The target is thioredoxin from bacteria.

Target sequence: MTASAGSKVLEISDANFASEVLQSPLPFLLDLAAEWCGPCKALAPLVGELADTYAGKVRFGSLDIDSNPEVPTRYQVRSIPTLLLFHQGEVVGQLIGAHPRPRLVALLEKAL

Starting binder sequence: SDKEEVRRFFVELMRRMAKKYGVKFDEENAKEVFEIGYEYLKEEGIEPTEENFEKKSGRFWFVYIAGLSDEDFEAQRQ

The two are predicted to dock like this:
């Protein structure tokens, strides 16, 4: 296993996006973020908690836009944080900005 | 070395990235992002050299695409 030990939120990059996200057998929630983004840091613990709650039903990952310019360009992400929910290779939902837990739950339920 | 020289370098960097990612190049947008980046680096105590702009190219690229119109993104779908 090459993923970070003890983390259910995968590290997604331009290099592994297609295999890990687009070809995922489960719905995939992608968190686009950056180190300089305070709201992104505030959102990350909630994403991690939801990764635990939805284990086996939805896969979760985080992408650093500073290091990975292709994905945000492809999906026209203009602000962060942005959550993109993928299912069967397609975006089926999104949230722009930091939102409270009920809104993230509502997003995730769209793919279940 | 001077600001104008670094500006030309950065604008060309944005041009190459726009070509690479299939989005419309907007020279005026690139110049605006340069000015934003120049002030940002100075405020952070980072000398605004070609090297330091390139090291943060991903961040400045994100600022660049944030400034694009919906029409500019529609172009890459062709």
């Amino acid at each position: 296993m090459t993923a970070s030990a003890g983390s259910k939120v995968l590290e997604i990059s331009d290099a592994n996006f297609a295999s890990e996200v687009l070809q995922s057998p489960l719905p995939f929630l992608l968190d686009l973020a950056a180190e300089w983004c305070g709201p992104c840091k505030a959102l990350a613990p909630l994403v991690g908690e939801l990764a635990d709650t939805y284990a086996g039903k939805v896969r979760f990952g985080s992408l650093d836009i500073d290091s990975n310019p292709e994905v945000p360009t492809r999906y026209q992400v203009r602000s962060i944080p942005t959550l993109l929910l993928f299912h069967q290779g397609e975006v089926v939902g999104q949230l722009i900005g930091a939102h409270p837990r009920p809104r993230l739950v509502a997003l995730l339920e769209k793919a279940l | 070395s001077d600001k104008e020289e670094v500006r030309r370098f950065f604008v060309e960097l944005m041009r190459r990235m726009a070509k690479k990612y299939g989005v419309k190049f907007d020279e005026e947008n690139a110049k605006e992002v340069f000015e934003i980046g120049y002030e940002y680096l100075k405020e952070e105590g980072i000398e605004p050299t070609e090297e330091n702009f390139e090291k943060k190219s991903g961040r400045f690229w994100f600022v660049y695409i944030a400034g694009l119109s919906d029409e500019d993104f529609e172009a890459q779908r062709q």

Every interface described here was generated by a model, and every effect on binding is a prediction made by scoring those interfaces, not a laboratory measurement.

### Trial 1: Phe73Ala with Glu74Gln

Phe73 and Glu74 sat side by side on the binder's fourth helix. Phe73 lay against the target's Thr73, Gln76 and Arg78, while Glu74 only just reached Gln76. The trial cut the phenylalanine ring back to a methyl group and swapped the glutamate's charge for a neutral amide.

The pair was predicted to bind worse than the starting design, which therefore remained the current lead. The model could not place either new side chain with confidence, so the new contacts are unknown. Loss of the large ring is a plausible cause, but the two replacements were never separated.

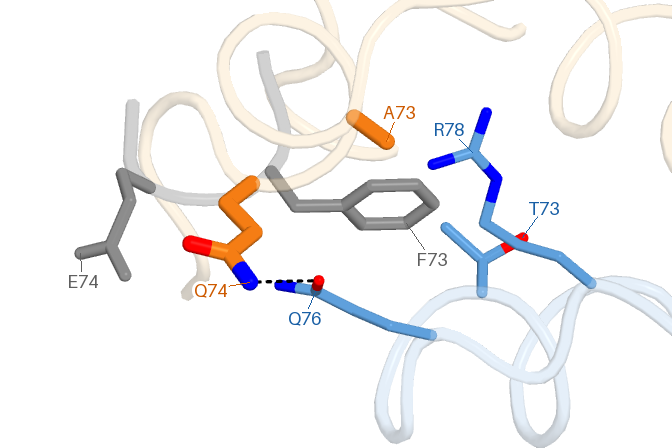
Phe73Ala and Glu74Gln in close-up, with the old side chains in gray, the new ones in orange and the target's Thr73, Gln76 and Arg78 in blue. In every panel, a dashed line is a polar contact in that particular model; the description keeps to bonds found in a majority of the models.

### Trial 2: Trp61Ala

Trp61, on the binder's third helix, covered the target's Pro69 and hydrogen-bonded to the target's Thr73. Alanine is far smaller and has no side-chain group able to form a hydrogen bond.

By the score, the alanine version was inferior, and the current lead was kept. No trustworthy placement emerged for Ala61. The likely reason is that alanine can supply neither the broad nonpolar surface nor the hydrogen bond that tryptophan offered.

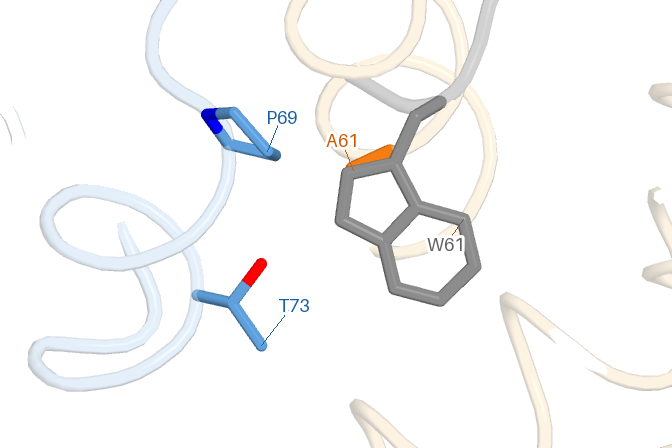
Trp61Ala in close-up, with the target's Pro69 and Thr73.

### Trial 3: Phe62Trp

Phe62, next along the third helix, had the widest set of contacts in the starting design: the target's Ile65, Pro72, Val77, Arg78, Ser79 and Ile80. The replacement kept an aromatic side chain but made it larger.

Tryptophan was expected to reduce affinity, so Phe62 stayed in the current lead. The modelled position of Trp62 was too uncertain to read contacts from. One inference is that a site already filled by phenylalanine had little room for a bulkier ring system.

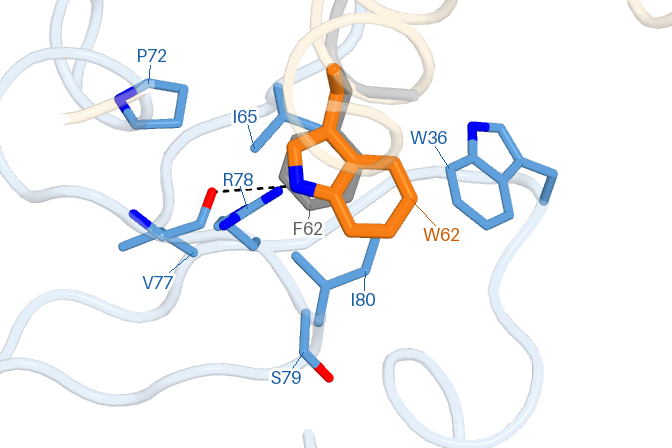
Phe62Trp in close-up, with the target's Trp36, Ile65, Pro72, Val77, Arg78, Ser79 and Ile80.

### Trial 4: Arg59Lys with Phe62Ala

Both residues belonged to the third helix. Arg59 lay on the target's Trp36 and Asp66 and formed a salt bridge with Asp66; Phe62 had the contacts listed in the previous trial. Lysine preserved the positive charge at 59, while alanine removed the ring at 62.

This combination was predicted to diminish binding, and neither replacement entered the current lead. Neither new side chain had a reliable modelled position. Since the charge at 59 was conserved, the missing ring at 62 is the more obvious suspect, but the trial cannot assign blame.

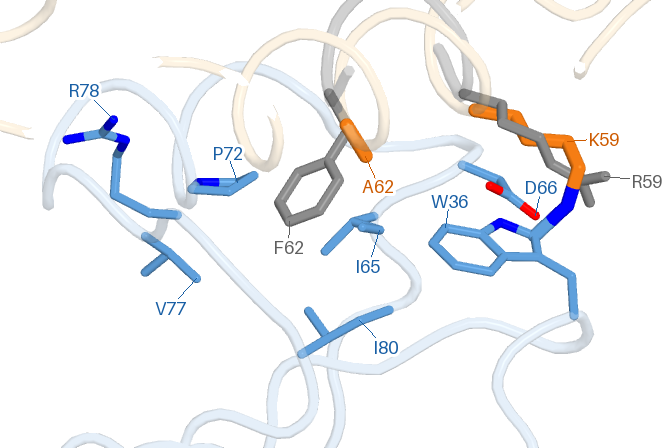
Arg59Lys and Phe62Ala in close-up, with the target's Trp36, Ile65, Asp66, Pro72, Val77, Arg78 and Ile80.

### Trial 5: Glu32Lys with Glu43Gln

These two glutamates sat on the binder's second helix, and neither had a lasting contact with the target. One became a positively charged lysine, the other a neutral glutamine.

The double replacement was superior by the score, and both changes were carried forward in a new current lead. Lys32 and Gln43 still made no steady contact with the target, so direct contacts do not explain the gain. Reduced negative charge may have eased repulsion from acidic target residues such as Glu35, Asp66 and Glu70. How much each replacement contributed is unknown.

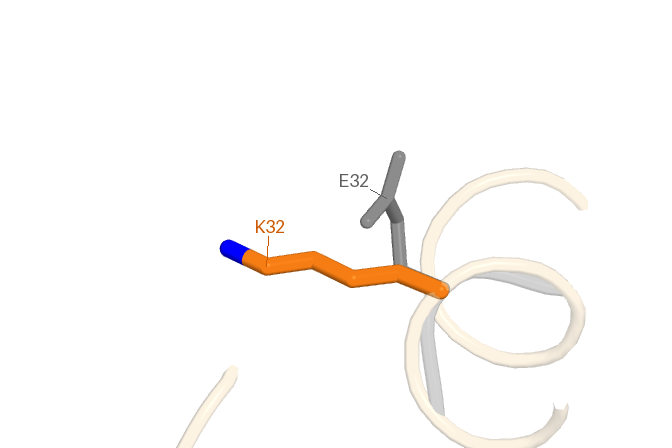
Glu32Lys in close-up, with no target residue near enough to be drawn.

### Trial 6: Glu39Arg

Glu39 was another second-helix residue without a steady target contact. Here the negative charge was reversed outright.

Arginine at 39 was predicted to boost binding, and it joined the current lead. Arg39 itself still touched nothing on the target consistently, but the whole modelled pose shifted. The binder's Phe62 and Phe73 both gained contact with the target's Trp36, and the binder's Ile65 gained contact with Thr73. In return, Phe62 left Pro72, and backbone hydrogen bonds from the binder's Leu68 and Ser69 to Arg78 disappeared. As in the previous trial, a less acidic binder may suit the acidic residues at this site, though the contacts alone do not prove it.

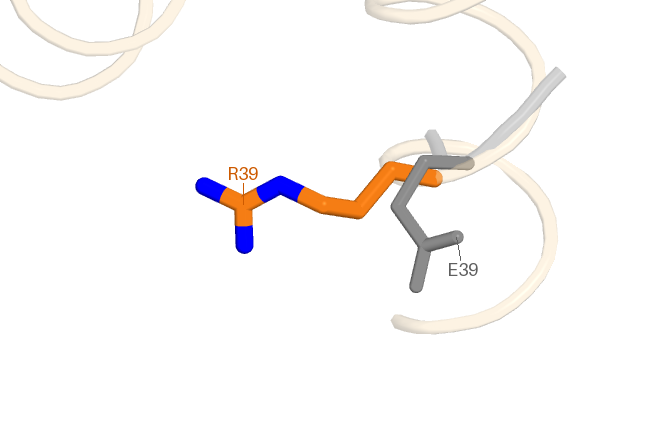
Glu39Arg in close-up, with no target residue near enough to be drawn.

### Trial 7: Ile65Leu

Ile65, on the third helix, rested on the target's Pro72 and Thr73. Leucine has the same number of carbons and is also nonpolar, but it branches at a different point.

Leucine was expected to reduce affinity, and Ile65 was retained. Leu65 still met Thr73 but no longer Pro72. Elsewhere, the binder's Gln76 lost its contact with Ser79 and its side-chain hydrogen bond to the backbone of Ile80. With size and polarity nearly unchanged, the shape of the side chain probably mattered.

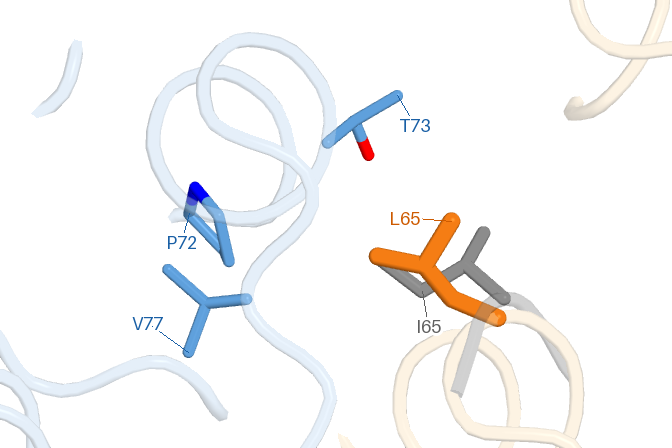
Ile65Leu in close-up, with the target's Pro72, Thr73 and Val77.

### Trial 8: Arg59Gln with Phe62Arg

In the current lead, Arg59 still lay on the target's Trp36 and Asp66, with its salt bridge to Asp66. Phe62 now touched Trp36, Ile65, Val77, Arg78, Ser79 and Ile80. The trial took the charge away from 59 and put a positive charge at 62.

The pair was predicted to bind far worse, leaving the current lead as it was. The model gave no dependable position for either new residue. Two chemical losses are likely to have combined: glutamine cannot form a salt bridge, and a charged arginine is a poor substitute for phenylalanine among nonpolar residues, with the target's own Arg78 nearby. Their separate shares cannot be told.

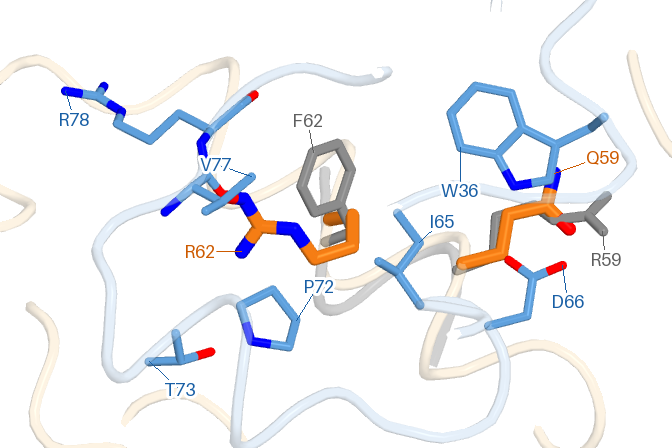
Arg59Gln and Phe62Arg in close-up, with the target's Trp36, Ile65, Asp66, Pro72, Thr73, Val77 and Arg78.

### Trial 9: Gln76Met

Gln76, on the fourth helix, lay against the target's Trp36 and Ser79, and its side chain hydrogen-bonded to the backbone of Ile80. Methionine is similar in length but nonpolar.

Methionine proved superior by the score and was carried forward. Met76 kept both Trp36 and Ser79. It gave up the bond to Ile80, while a new backbone-to-backbone hydrogen bond formed with the target's Gly38. The binder's Phe62 lost its contact with Arg78. A nonpolar side chain is probably a better partner for the large aromatic surface of Trp36.

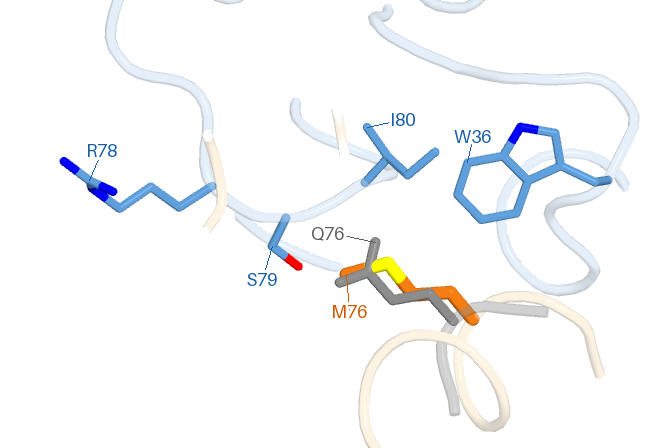
Gln76Met in close-up, with the target's Trp36, Arg78, Ser79 and Ile80.

### Trial 10: Lys56Tyr

Lys56, near the start of the third helix, had no steady contact with the target. The replacement exchanged a flexible, positively charged side chain for an aromatic, uncharged one.

Tyrosine was predicted to bind better, and it too became part of the current lead. Tyr56 made no steady target contact either, so the contacts leave this gain unexplained. It also shows that adding positive charge cannot be the whole story, because here a positive charge was removed.

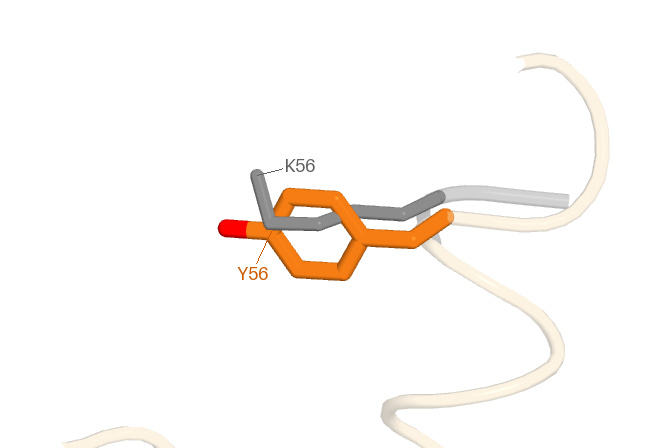
Lys56Tyr in close-up, with no target residue near enough to be drawn.

### Trial 11: Phe62Leu

By this point Phe62 touched the target's Trp36, Ile65, Val77, Ser79 and Ile80. Leucine stays nonpolar but is smaller and lacks the ring.

The change was predicted to diminish binding greatly, so phenylalanine stayed. Leu62 held on to Trp36, Ile65 and Ile80 but lost Val77 and Ser79. Around it, the binder's Ile65 let go of Pro72, and Met76 lost its backbone bond with Gly38. New backbone hydrogen bonds from the binder's Arg59 to Asp66 and from its Ala66 to Arg78 did not make up the difference. Leucine was probably too small to fill the space the ring had occupied.

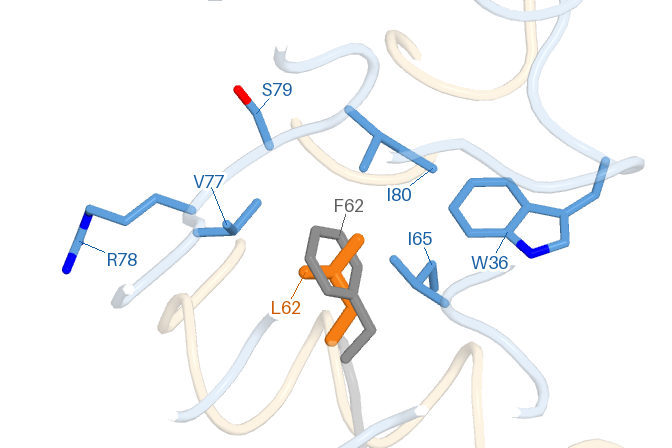
Phe62Leu in close-up, with the target's Trp36, Ile65, Val77, Arg78, Ser79 and Ile80.

### Trial 12: Tyr21Leu with Ile65Thr

Tyr21, on the binder's first helix, lay on the target's Pro69 and Glu70. Ile65, on the third, sat on Pro72 and Thr73. The trial replaced an aromatic residue with a nonpolar one, and a nonpolar residue with a small polar one.

Taken together, the replacements were expected to leave affinity about the same, and the current lead did not change. Leu21 kept Pro69 and Glu70 and added Thr73. Thr65 lost its side-chain packing, but its backbone formed a hydrogen bond to Arg78. Gains and losses may have balanced, though the trial cannot show whether either replacement would be neutral alone.

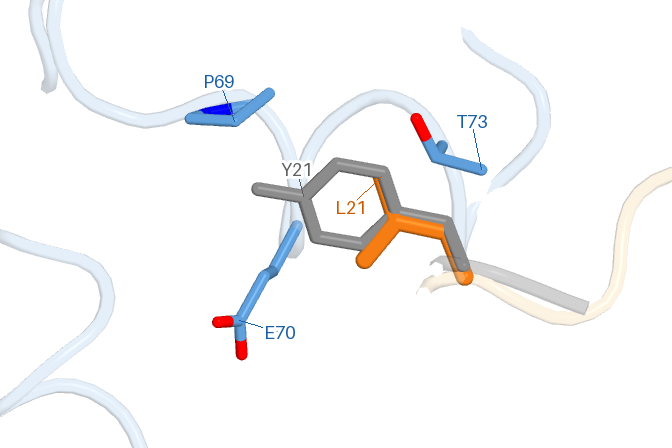
Tyr21Leu in close-up, with the target's Pro69, Glu70 and Thr73.

### Trial 13: Trp61Tyr

Trp61 still covered the target's Pro69 and hydrogen-bonded to Thr73. Tyrosine is smaller, but it is aromatic and has a polar group.

The predicted binding was essentially level with that of the current lead, which kept its tryptophan. Tyr61 reproduced both interactions, the packing on Pro69 and the hydrogen bond to Thr73. That agreement fits the idea that position 61 needs an aromatic side chain that can also hydrogen-bond.

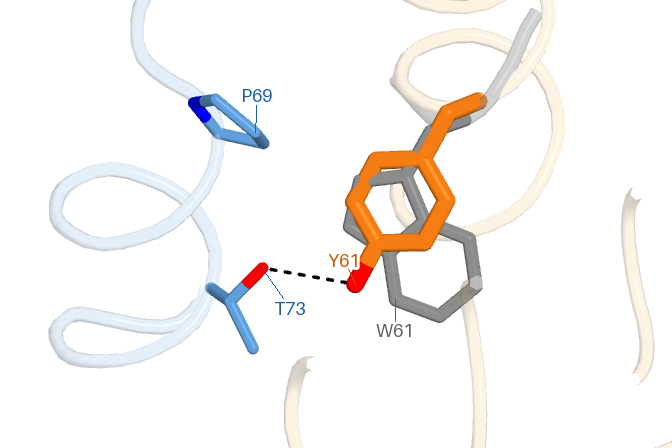
Trp61Tyr in close-up, with the target's Pro69 and Thr73.

### Trial 14: Ile65Val

Ile65 again rested on the target's Pro72 and Thr73. Valine is nonpolar and branched like isoleucine, but one carbon shorter.

Valine was inferior by the score, and isoleucine remained in place. Val65 had only marginal contact with Thr73 and none with Pro72, while the neighboring Trp61 lost its packing on Pro69. The shorter side chain probably left a gap.

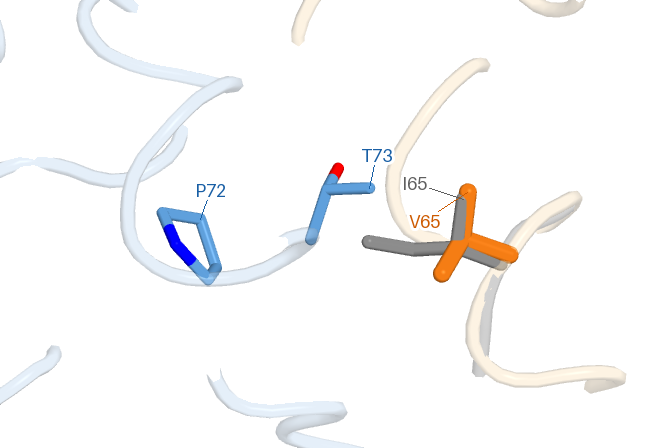
Ile65Val in close-up, with the target's Pro72 and Thr73.

### Trial 15: Phe73Ser with Ala75Arg

In the current lead, Phe73 on the fourth helix packed against the target's Trp36. Ala75, on the same helix, had no steady contact. The trial introduced a small polar residue at 73 and a long charged one at 75.

The two together were predicted to bind much worse, and neither was kept. Ser73 touched Gln76 and hydrogen-bonded to Arg78, Arg75 reached nothing steadily, and the pose shifted. The binder's Phe62 and Met76 both came away from Trp36, and the salt bridge between the binder's Arg59 and the target's Glu35 broke. Phe62 did gain Pro72 and Arg78, and the backbone of Leu68 gained a hydrogen bond to Arg78. Loss of nonpolar cover over Trp36 is a reasonable explanation, with Arg75's part unresolved.

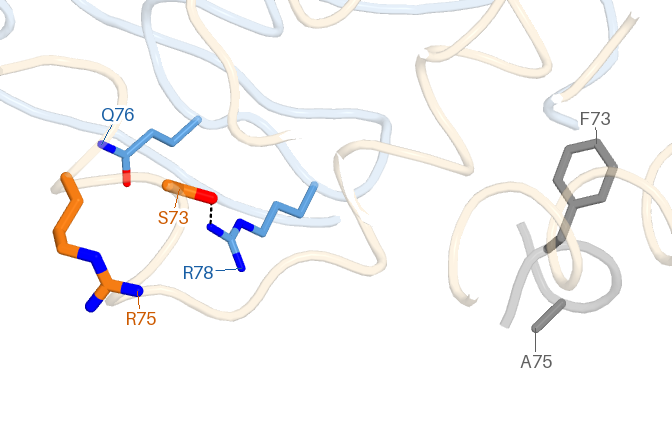
Phe73Ser and Ala75Arg in close-up, with the old binder laid onto the new pose and the target's Gln76 and Arg78 drawn.

### Trial 16: Trp61Ile

This trial returned to Trp61, with its packing on the target's Pro69 and its hydrogen bond to Thr73. Isoleucine is nonpolar but neither aromatic nor able to hydrogen-bond through its side chain.

Isoleucine was expected to reduce affinity by a wide margin, so tryptophan stayed. Ile61 had only a slight contact with Pro69, and the bond to Thr73 was gone. The binder's Phe62 also lost Trp36, Val77 and Ile80, while its Ala66 gained a backbone hydrogen bond to Arg78. Nonpolar character alone, it seems, was not enough here.

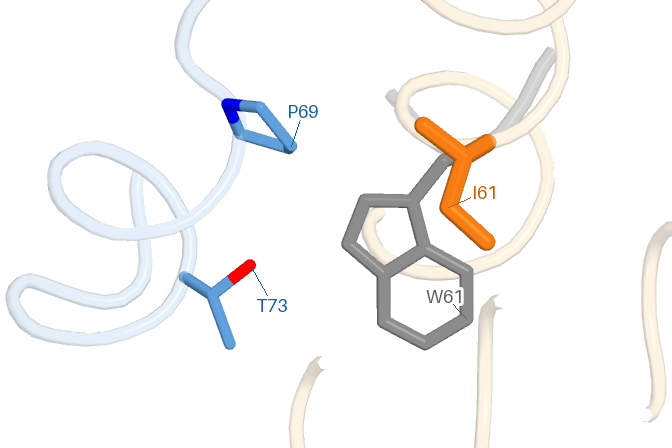
Trp61Ile in close-up, with the target's Pro69 and Thr73.

### Trial 17: Gly58His

Gly58, on the third helix, came only marginally close to the target's Ile65 and Asp66. Histidine brought a sizeable polar ring to a position that had no side chain.

Histidine was predicted to bind far worse, and glycine was retained. Yet His58 packed on Asp66 and Pro69, and its side chain hydrogen-bonded to the backbone of Asp66. Against those gains, the salt bridge from the binder's Arg59 to Glu35 was lost. The added bulk may have been hard to accommodate, but the contacts do not fully account for so large a drop.

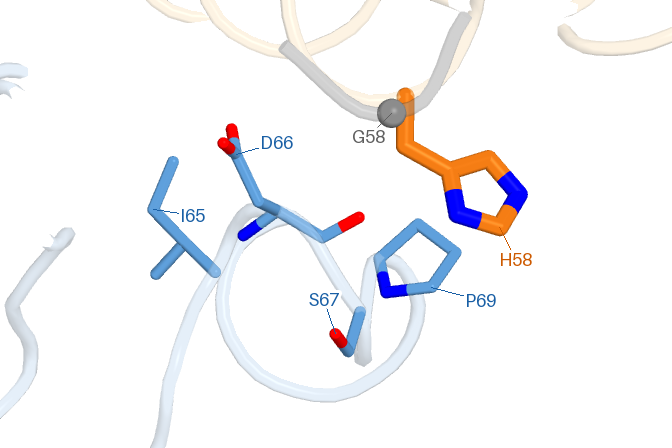
Gly58His in close-up, with the target's Ile65, Asp66, Ser67 and Pro69.

### Trial 18: Arg77Ala

Arg77, on the fourth helix, lay across the target's Trp36. Alanine removed both its length and its charge.

The replacement was predicted to diminish binding, and Arg77 stayed in the current lead. Ala77 scarcely reached Trp36, and the salt bridge between the binder's Arg59 and Glu35 was lost again. The short side chain probably could not cover Trp36 as arginine had.

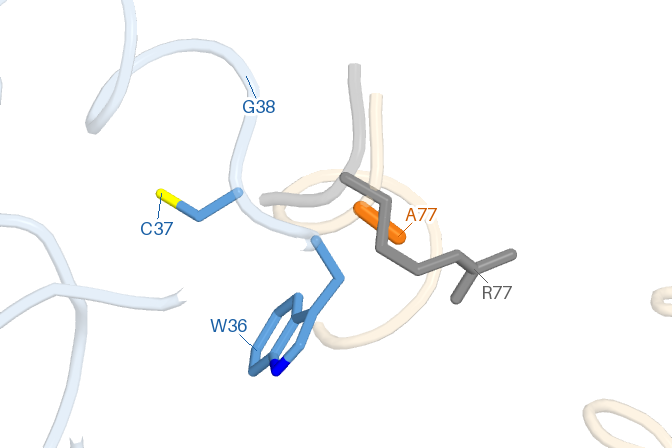
Arg77Ala in close-up, with the target's Trp36, Cys37 and Gly38.

### The final design

The overall best was the lead established in trial 10. It carries Glu32Lys, Glu39Arg, Glu43Gln, Lys56Tyr and Gln76Met, and it is predicted to bind far better than the starting design.

Final binder sequence: SDKEEVRRFFVELMRRMAKKYGVKFDEENAKKVFEIGYRYLKQEGIEPTEENFEKYSGRFWFVYIAGLSDEDFEAMRQ

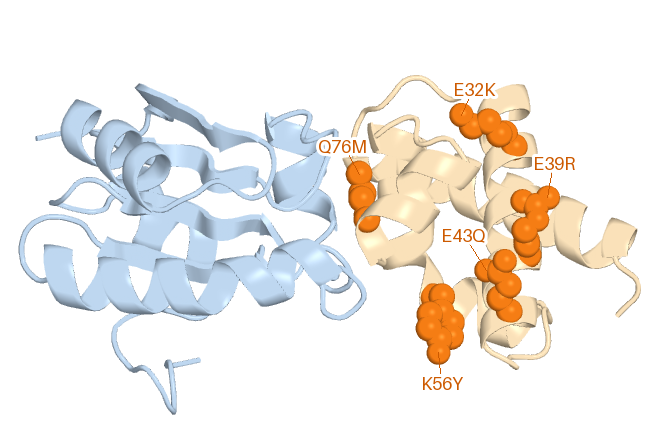
The whole final complex, with the target in pale blue, the binder in pale orange and the side chains that differ from the start as orange spheres.

### What this target wants from a binder

The predictions favor a mostly nonpolar, partly aromatic surface centered on the third and fourth helices. Position 62 is the clearest case: it favors phenylalanine, with tryptophan worse and leucine far worse. Alanine and arginine there also did badly, though only alongside changes at 59. Position 61 favors an aromatic residue that can hydrogen-bond to the target's Thr73; tryptophan and tyrosine were equivalent, while alanine and isoleucine lost ground. Position 65 favors isoleucine over leucine or valine. Threonine was tolerated there, but only in company with Tyr21Leu.

Around the target's Trp36, the predictions favor methionine at 76 and arginine at 77. Phenylalanine at 73 also looks worth keeping, although both of its replacements were tested with a second change. Arg59, with salt bridges to the target's Glu35 and Asp66 in the final model, appears useful for the same kind of reason and with the same caution.

Away from the contacts, trading acidic residues on the second helix for neutral or basic ones was favored, as was tyrosine at 56, for reasons the models leave open. What the predictions advise against is bulk at Gly58, a shrunken or charged side chain at 62, and loss of the aromatic ring at 61. They also caution against judging a replacement by its new contacts alone: histidine at 58 gained several and still fared far worse.